Designing a nanobody against mycothiol acetyltransferase

Target, mycothiol acetyltransferase from Actinomycetota: MGEDDFDDVLIRGAAVSDAARIAAVHIRSWRQAYAGIVPSTHLAALDEADRTRRWEADLRSGPQDDVRTWIAESGQQLLGFATLGPSRDEDAERGDVEIYSIYLDPGTWGRGVARDLMRTLLHEVPAGVTVRLWVMADNERARHFYRRHGFAPDGAERLDEIGGAEVLEVRYRRG

Starting nanobody, numbered sequentially rather than by an antibody scheme: DVQLQASGGGSVQAGGSLRLSCVASQNILSRYFMGWYRQVPGSQRERVALIRGGRPEYAGSVEGRFTISRDNAKNSIYLQMNNLKPEDSAVYYCRAAGPFGYWGQGTQVTVSS

Computed backbone of the complex, before any changes:
């Protein structure tokens, strides 16, 4: 029988020592999300050791930048992570915040982990503060998820280039 | 992935000036916190200057002496450092800050008394 993944999920602030587990999930999530969109050689070249070092640096620097990362774990298995920080957009007002990412290990989808990470992030947002995020226009599942948590498109769009592929993103806002 | 290339470091006497440059390989300056950090051996990297939401912010120790600016057409940010002091000696890093941010290579600044 398969393992029961509905129990014993802990959400906590990430520590620098979590960097390797975060990097592994980050790479697996990226490979799944961009399969068929960016060249497979680009995805294959993602280097876990390099990503770990970059995550270590970011986790060390995060407190001085007001950037915070949470992980969701079951035992020693990291199920996902999410990051919140000040809005990066030029039209942001002082105090606006942004969800930079919510990533799940591909095997943990549909088990409430993303919802629990989202609730954790939103509890950290002061009352009356606008929260923003960017999502791929074609990712209907993610857009539906964000709408369930009070986000709506605010009219802003951008084109990004990822591995040579153009990706249209739309901005969502809550509050 | 974004590459950040910092340059302009060097040696200067106290009271002198240097200008650091950082060029991004992609057009990202309006979408990231762009900033300068510095590190002396044995210490953590500390924020020196940051552009957040289009607004500059400075560490207290450099305010009034350093100016951060950007040129979106050249994908570049700059740090003008005036009235340099020996305690400003460090490796200076540029950064595009985010959940998976990017760091440039460091550029050494050495200020002699």
């Amino acid at each position: 029988m398969g393992e029961d993944d509905f129990d014993d999920v802990l959400i906590r602030g990430a520590a620098v020592s979590d960097a390797a587990r975060i990097a592994a999930v980050h790479i697996r999530s990226w490979r799944q999300a961009y399969a068929g969109i960016v060249p497979s050689t680009h995805l294959a070249a993602l280097d876990e050791a390099d990503r770990t070092r970059r995550w270590e640096a970011d986790l060390r620097s995060g407190p001085q930048d007001d950037v915070r990362t949470w992980i969701a774990e079951s035992g020693q298995q990291l199920l996902g992570f999410a990051t919140l920080g000040p809005s990066r957009d030029e039209d942001a007002e002082r105090g606006d915040v942004e969800i930079y990412s919510i990533y799940l290990d591909p095997g943990t989808w549909g088990r409430g982990v993303a919802r629990d990470l989202m609730r954790t992030l939103l509890h950290e947002v002061p009352a009356g503060v606008t929260v923003r995020l960017w999502v791929m226009a074609d990712n209907e599942r993610a857009r539906h998820f964000y709408r369930r948590h009070g986000f709506a498109p605010d009219g802003a769009e951008r084109l990004d280039e990822i591995g040579g592929a153009e990706v249209l993103e739309v901005r969502y806002r809550r509050g | 992935d974004v590459q950040l290339q910092a340059s302009g470091g060097g040696s200067v006497q106290a009271g002198g000036s240097l200008r650091l440059s950082c060029v991004a390989s992609q057009n990202i300056l309006s979408r990231y916190f762009m900033g300068w950090y510095r590190q002396v051996p044995g210490s953590q990297r500390e924020r020196v200057a940051l552009i957040r939401g289009g607004r500059p912010e400075y560490a207290g120790s450099v305010e009034g002496r350093f100016t951060i600016s950007r040129d979106n057409a050249k994908n570049s940010i700059y740090l003008q450092m005036n009235n340099l002091k020996p305690e400003d000696s460090a490796v200076y890093y540029c950064r595009a800050a985010g959940p998976f941010g990017y760091w440039g290579q460091g550029t050494q600044v050495t200020v002699s008394s």

All structures and binding changes here are computed predictions, not measurements.

1. Q: Does the Y32I, F100L variant show enhanced affinity over the starting design? A: No, predicted affinity is comparable. In CDR3, leucine keeps the phenylalanine's packing against target R51, R54 and W55 but gives up H26, which suggests that this helical patch does not require a ring. CDR1 position 32 only grazes target R88 with either side chain, and binder R52 loses its salt bridge to target D66. The starting design remains the current lead.

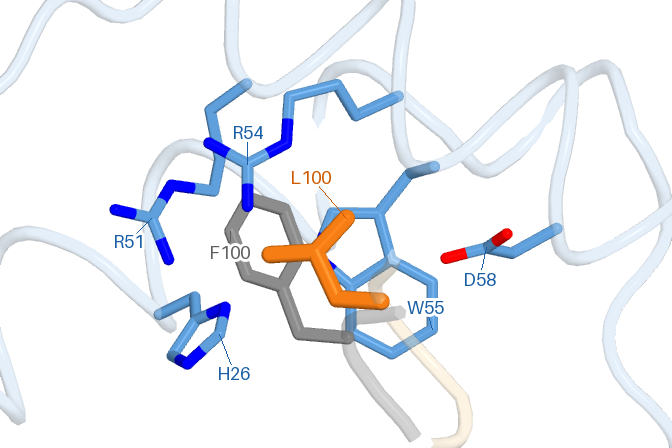
F100L beside target H26, R51, R54, W55 and D58, with the old side chain gray, the new one orange and target residues blue. Each close-up shows one of several predicted models, with close polar atoms joined by dashes; the text goes by what most predictions agree on, which may be fewer bonds.

2. Q: Is F33V expected to increase the binder's affinity for the target? A: No; a large decrease is expected. In CDR1, F33 lies against target P86, S87 and R88, where a strand runs into a loop. The valine variant cannot be placed on the target with confidence, so its contacts are unknown. A short, branched side chain probably cannot cover the surface that the ring does.

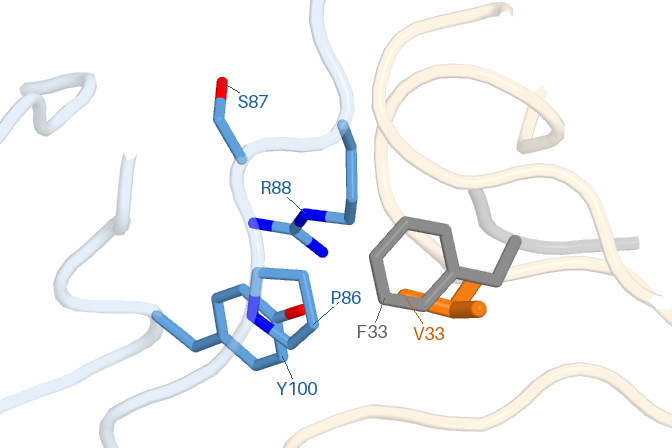
F33V with target P86, S87, R88 and Y100.

3. Q: What happens to binding when the binder carries G54R and G101S? A: Binding is predicted to deteriorate sharply. In the current lead, CDR2 G54 has no lasting contact with the target, while the backbone of CDR3 G101 hydrogen-bonds to target D58. The variant yields no reliable complex. Replacing glycine adds bulk and restricts the backbone, so either edit could disturb its loop, and this trial alone cannot say which.

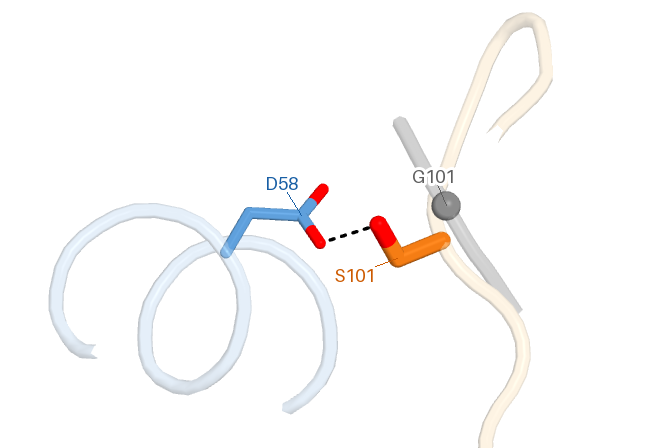
G101S next to target D58.

4. Q: Are R55S and G101A a gain-of-affinity pair? A: No, they greatly reduce predicted affinity. CDR2 R55 normally hydrogen-bonds to the backbone of target A92, despite sitting near the positive charge of target R94. Serine would remove that repulsion but may be too short for the bond, and alanine adds a methyl group where the binder meets target D58. The variant's placement is too uncertain to check either idea.

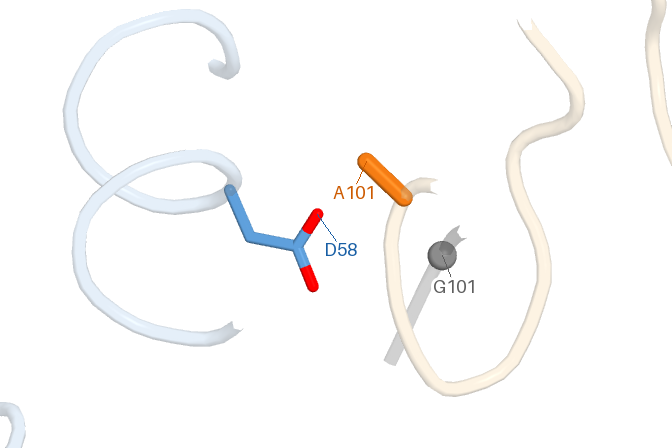
G101A next to target D58.

5. Q: Does R31I with G53Q make a stronger binder, a weaker binder, or no change? A: A much weaker binder is predicted. CDR1 R31 rests on target R158 and D160 and forms a salt bridge with D160, which isoleucine cannot do. CDR2 G53 skims target D89 and E90, where glutamine might be crowded. No dependable bound structure emerges, and either edit could be responsible.

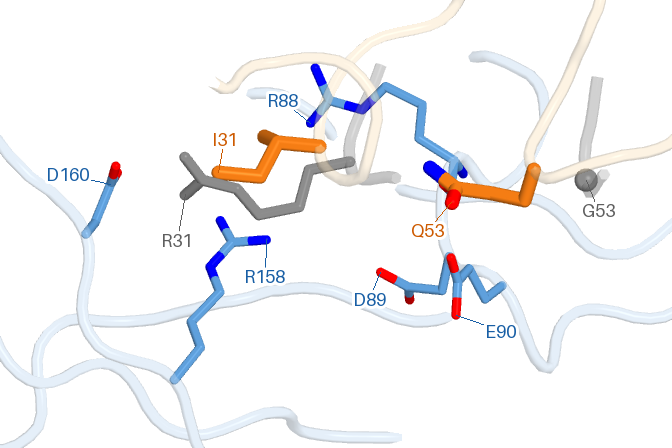
R31I and G53Q with target R88, D89, E90, R158 and D160.

6. Q: Is G101S on its own harmful or helpful? A: Helpful, according to the prediction. Serine keeps the backbone hydrogen bond to target D58, adds one to target R54, and offers its hydroxyl to the D58 carboxylate. This seems to outweigh the loss of salt bridges from binder R47 and R52 to target D65 and D66, and of binder P99's packing on target Y100. The drop in trial 3 therefore points to G54R, alone or in combination. G101S is carried forward into the current lead.

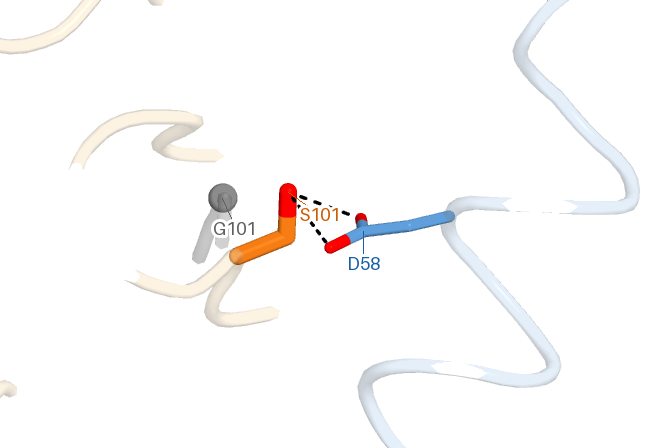
G101S next to target D58.

7. Q: Does the R52Y variant show enhanced affinity over the current lead? A: No, modelled affinity is greatly diminished. CDR2 R52 hydrogen-bonds to the backbone of target D65 and lies along target P86 and R88. With tyrosine, no trustworthy binding arrangement is found. A rigid, neutral ring is probably a poor substitute for a flexible side chain that packs along its length and donates hydrogen bonds at its tip.

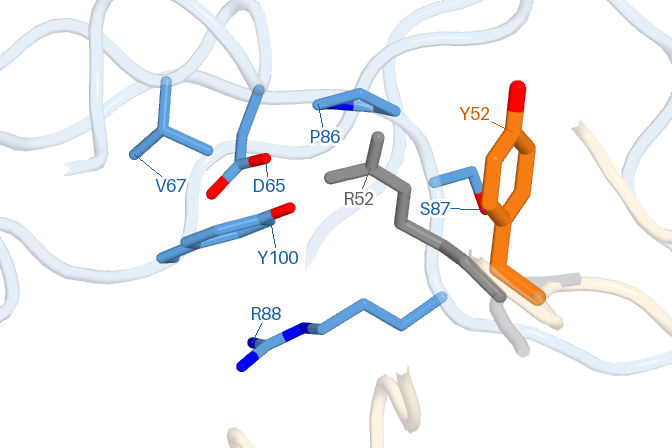
R52Y among target D65, V67, P86, S87, R88 and Y100.

8. Q: Is F100R expected to increase affinity for the target? A: No; a steep decrease is expected. Binder F100 now sits against target H26, W30 and R51. Arginine would bring a positive charge close to target R51 while removing a nonpolar ring. That is a plausible mismatch, although the variant is not positioned reliably enough to show it.

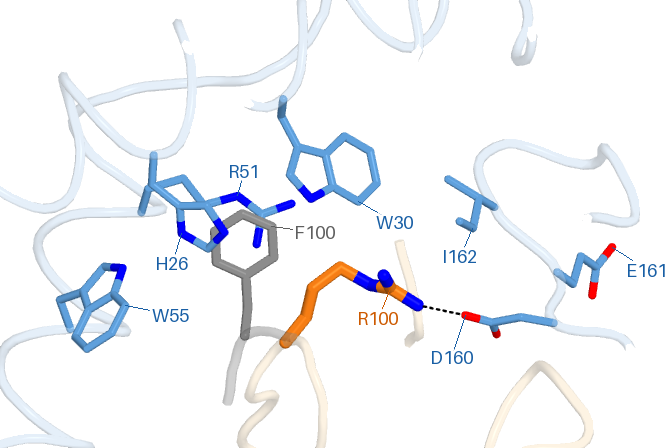
F100R with target H26, W30, R51, W55, D160, E161 and I162.

9. Q: What happens to binding when the binder carries P56I and F100I? A: Predicted binding stays about level. Binder I100 holds on to target R51 but lacks the ring's packing against H26 and W30. CDR2 position 56 makes no consistent target contact as proline or isoleucine. As in trial 1, an aliphatic residue seems acceptable at binder position 100, but the current lead is unchanged.

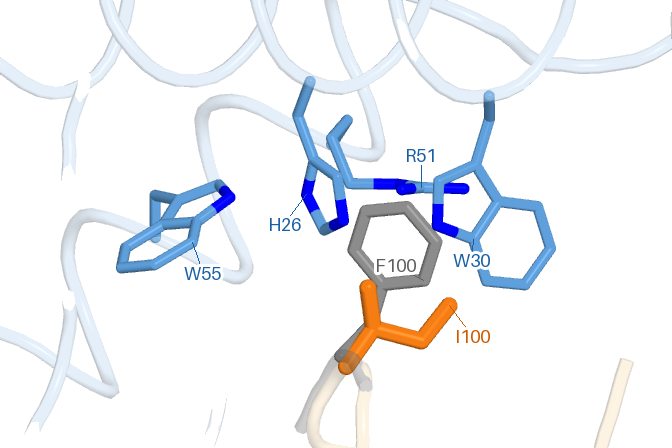
F100I with target H26, W30, R51 and W55.

10. Q: Do F100Y and Y102T bring a gain of affinity? A: No, computed affinity is essentially unchanged. The binder's new Y100 keeps the packing on target R51 and loses that on H26 and W30. Farther along CDR3, T102 hydrogen-bonds to target R54, which Y102 leans against in the current lead. The changes may offset each other or may each matter little, and neither is kept.

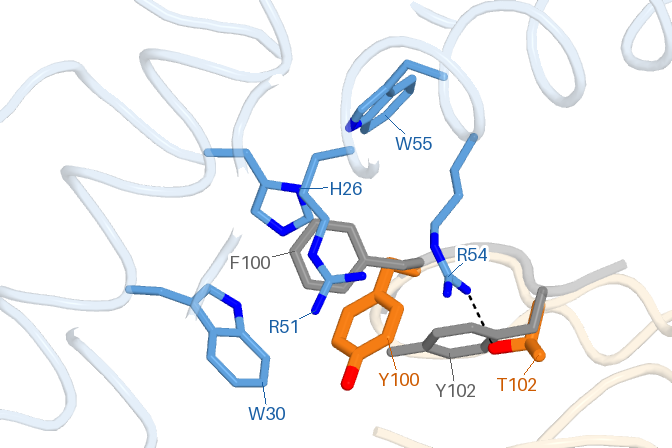
F100Y and Y102T with target H26, W30, R51, R54 and W55.

11. Q: Where does A97G with F100I belong: stronger binder, weaker binder, or no change? A: Stronger binder, as modelled. Binder I100 nestles against target H26, R51, R54 and W55, whereas F100 meets H26, W30 and R51. CDR3 position 97 only brushes target R88 before and after. Since I100 packs only on target R51 in trial 9, glycine may let the loop seat it better, though neither edit is tested alone. Both enter the current lead.

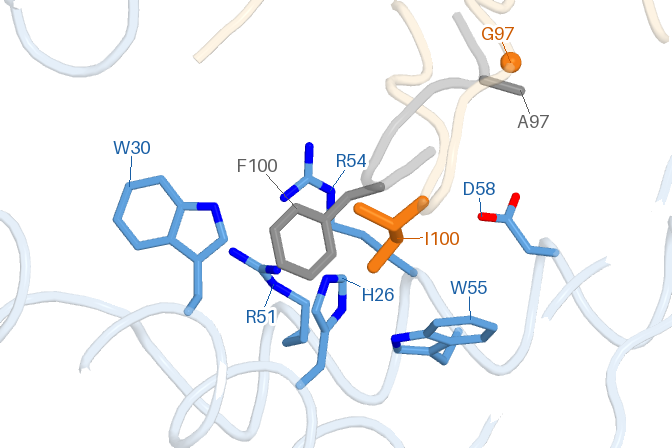
F100I and A97G with target H26, W30, R51, R54, W55 and D58.

12. Q: Is the combination of G98I and I100F harmful or helpful? A: Harmful, the prediction suggests. CDR3 G98 lightly touches target R88 and Y100, while I98 packs against target V67 and makes a backbone hydrogen bond to R88. The restored binder F100 lacks isoleucine's contact with target W55 but adds a backbone bond to target D58. Meanwhile, binder R55 loses its bond to target A92, so the local gains may come at a cost to the wider fit. Both edits are dropped.

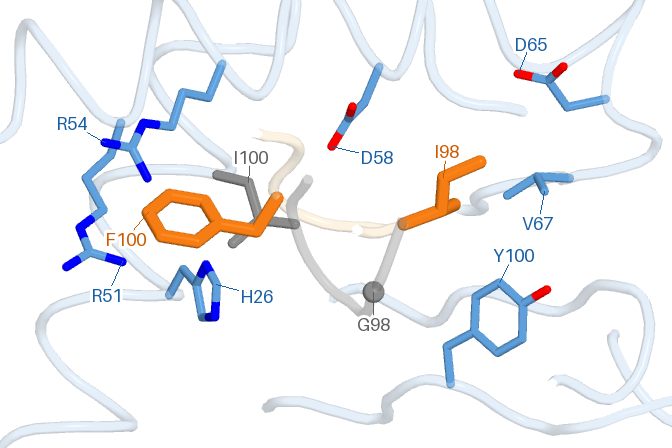
I100F and G98I with target H26, R51, R54, D58, D65, V67 and Y100.

13. Q: Does the M34V, P56T variant show enhanced affinity over the current lead? A: Yes, predicted affinity is enhanced. Neither CDR1 position 34 nor CDR2 position 56 has a steady partner on the target before or after, so direct contacts do not explain the result. Framework R47 does regain its salt bridge to target D65, perhaps through a small shift in how the binder sits. The edits share the credit, and both join the current lead.

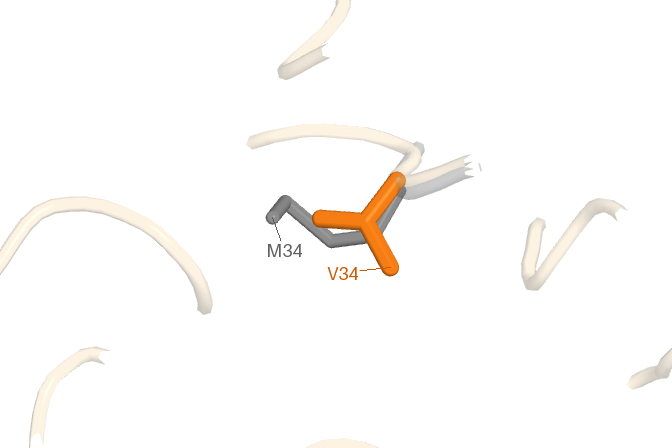
M34V, with no target residue near enough to be drawn.

14. Q: Are R55N and G98I expected to increase affinity? A: No; a decrease is expected. Binder R55 bonds to the backbone of target A92 and rests on E93 and R94, whereas the shorter asparagine scarcely reaches A92. Binder I98 gains packing on target V67 and Y100 and a backbone bond to R88, but binder R31, F33 and Y37 each lose some packing. As in trial 12, new contacts at position 98 accompany a setback, although G98I is not isolated in either.

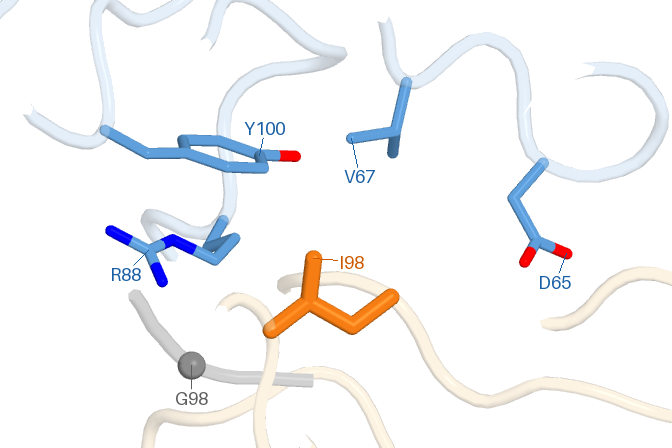
G98I with target D65, V67, R88 and Y100.

15. Q: What happens to binding when R52Y is made in the current lead? A: Binding is predicted to deteriorate. Unlike in trial 7, the bound structure can be read: tyrosine still packs against target P86, but lacks arginine's contact with R88 and its hydrogen bond to the D65 backbone. Binder R95 also loses its bond to target S61. The same single edit costs predicted affinity in two backgrounds, which supports a preference for arginine's reach and hydrogen bonding here.

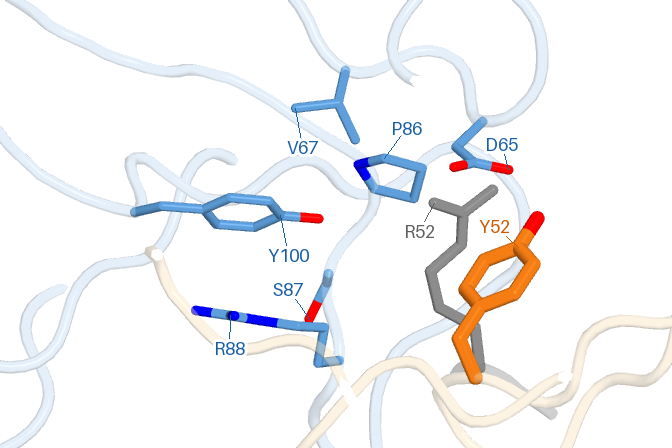
R52Y among target D65, V67, P86, S87, R88 and Y100.

16. Q: Are R95K and G97N a gain-of-affinity pair? A: No, they sharply reduce computed affinity. CDR3 R95 forms salt bridges with target D58 and D65 and hydrogen-bonds to S61. Lysine keeps D65 and S61 but loses D58, probably because its compact amino group cannot span the site as arginine's broad guanidinium does. Binder G97 has a backbone bond to target R88 in the current lead, and N97 loses it, so both edits may contribute.

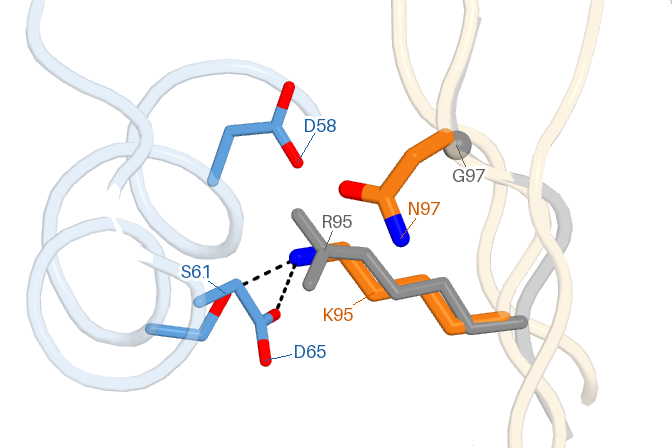
R95K and G97N with target D58, S61 and D65.

17. Q: Does R95Q with P99D give a stronger binder, a weaker binder, or no change? A: A far weaker binder is predicted. Neutral glutamine cannot form arginine's salt bridges and makes only glancing contact with target S61 and D65. CDR3 P99 skims target W55, R88, Y100 and S101, while D99 gains a hydrogen bond to target Y103. Together with trial 16, this suggests that binder R95 is an anchor, though losing proline's rigidity could also hurt.

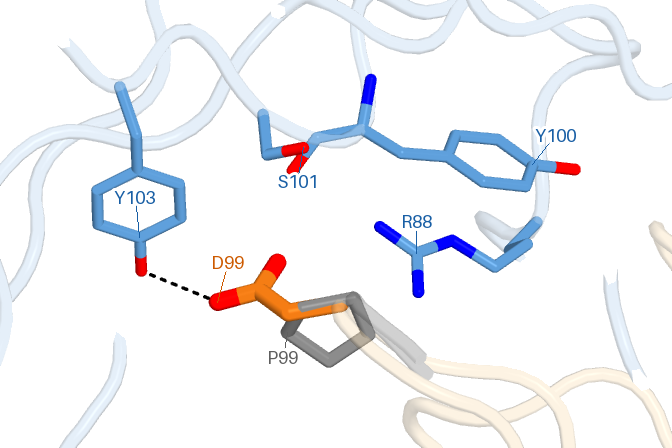
P99D with target R88, Y100, S101 and Y103.

18. Q: Is the combination of R52A and S101G harmful or helpful? A: Harmful to predicted binding. Alanine gives up arginine's bond to the target D65 backbone and its packing on P86 and R88, leaving only faint contact with P86 and S87. Binder G101 keeps the backbone bonds to target R54 and D58 but has no hydroxyl for D58. Trials 6, 7 and 15 suggest that both losses matter, and the current lead stands.

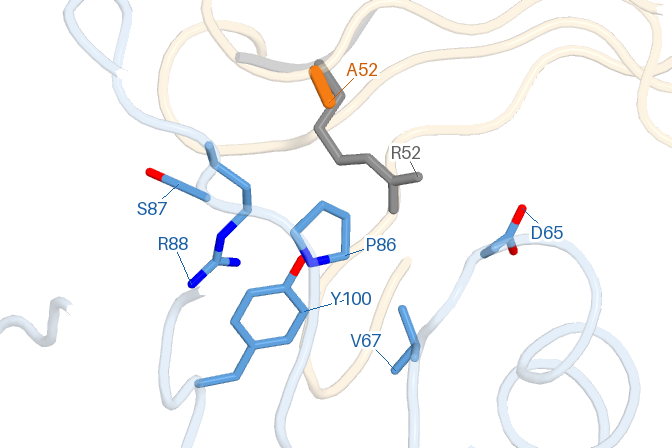
R52A among target D65, V67, P86, S87, R88 and Y100.

The best design overall comes from trial 13. It carries M34V, P56T, A97G, F100I and G101S, has a confidently modelled interface, and is predicted to bind far better than the starting nanobody.

Final sequence: DVQLQASGGGSVQAGGSLRLSCVASQNILSRYFVGWYRQVPGSQRERVALIRGGRTEYAGSVEGRFTISRDNAKNSIYLQMNNLKPEDSAVYYCRAGGPISYWGQGTQVTVSS

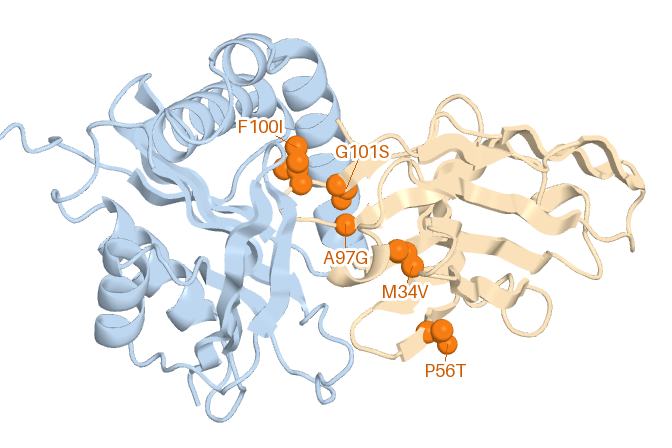
The whole final complex, with the target pale blue, the binder pale orange and side chains that differ from the start as orange spheres.

What does this target want from a binder? Along the target's helices, the predictions favor arginine at binder position 95 to span target D58 and D65, and serine at 101 to hydrogen-bond to D58. Binder position 100 suits an uncharged side chain that can pack against target R51 and its neighbors, with isoleucine doing best alongside G97. The framework takes part too: binder Y37, R45 and R47 meet the target's Q64 and D65 patch, W103 rests on target A57 and S61, and R70 pairs with target E90, although none of these framework residues is edited.

Along the target's strands and loops, the predictions favor phenylalanine at binder position 33 and arginine at 52, both supported by single edits. Paired edits give weaker support for keeping binder R31 against target D160 and binder R55 against target A92. Binder V34 and T56 are favored together, apparently through an indirect effect.

The predictions argue against valine at binder position 33, tyrosine at 52 and arginine at 100. Less directly, they also disfavor replacing binder R95, even with lysine, and putting large side chains in place of binder glycines 53, 54, 97 and 98. A new contact at the edited position is not enough by itself, since it can come with the loss of others across the interface.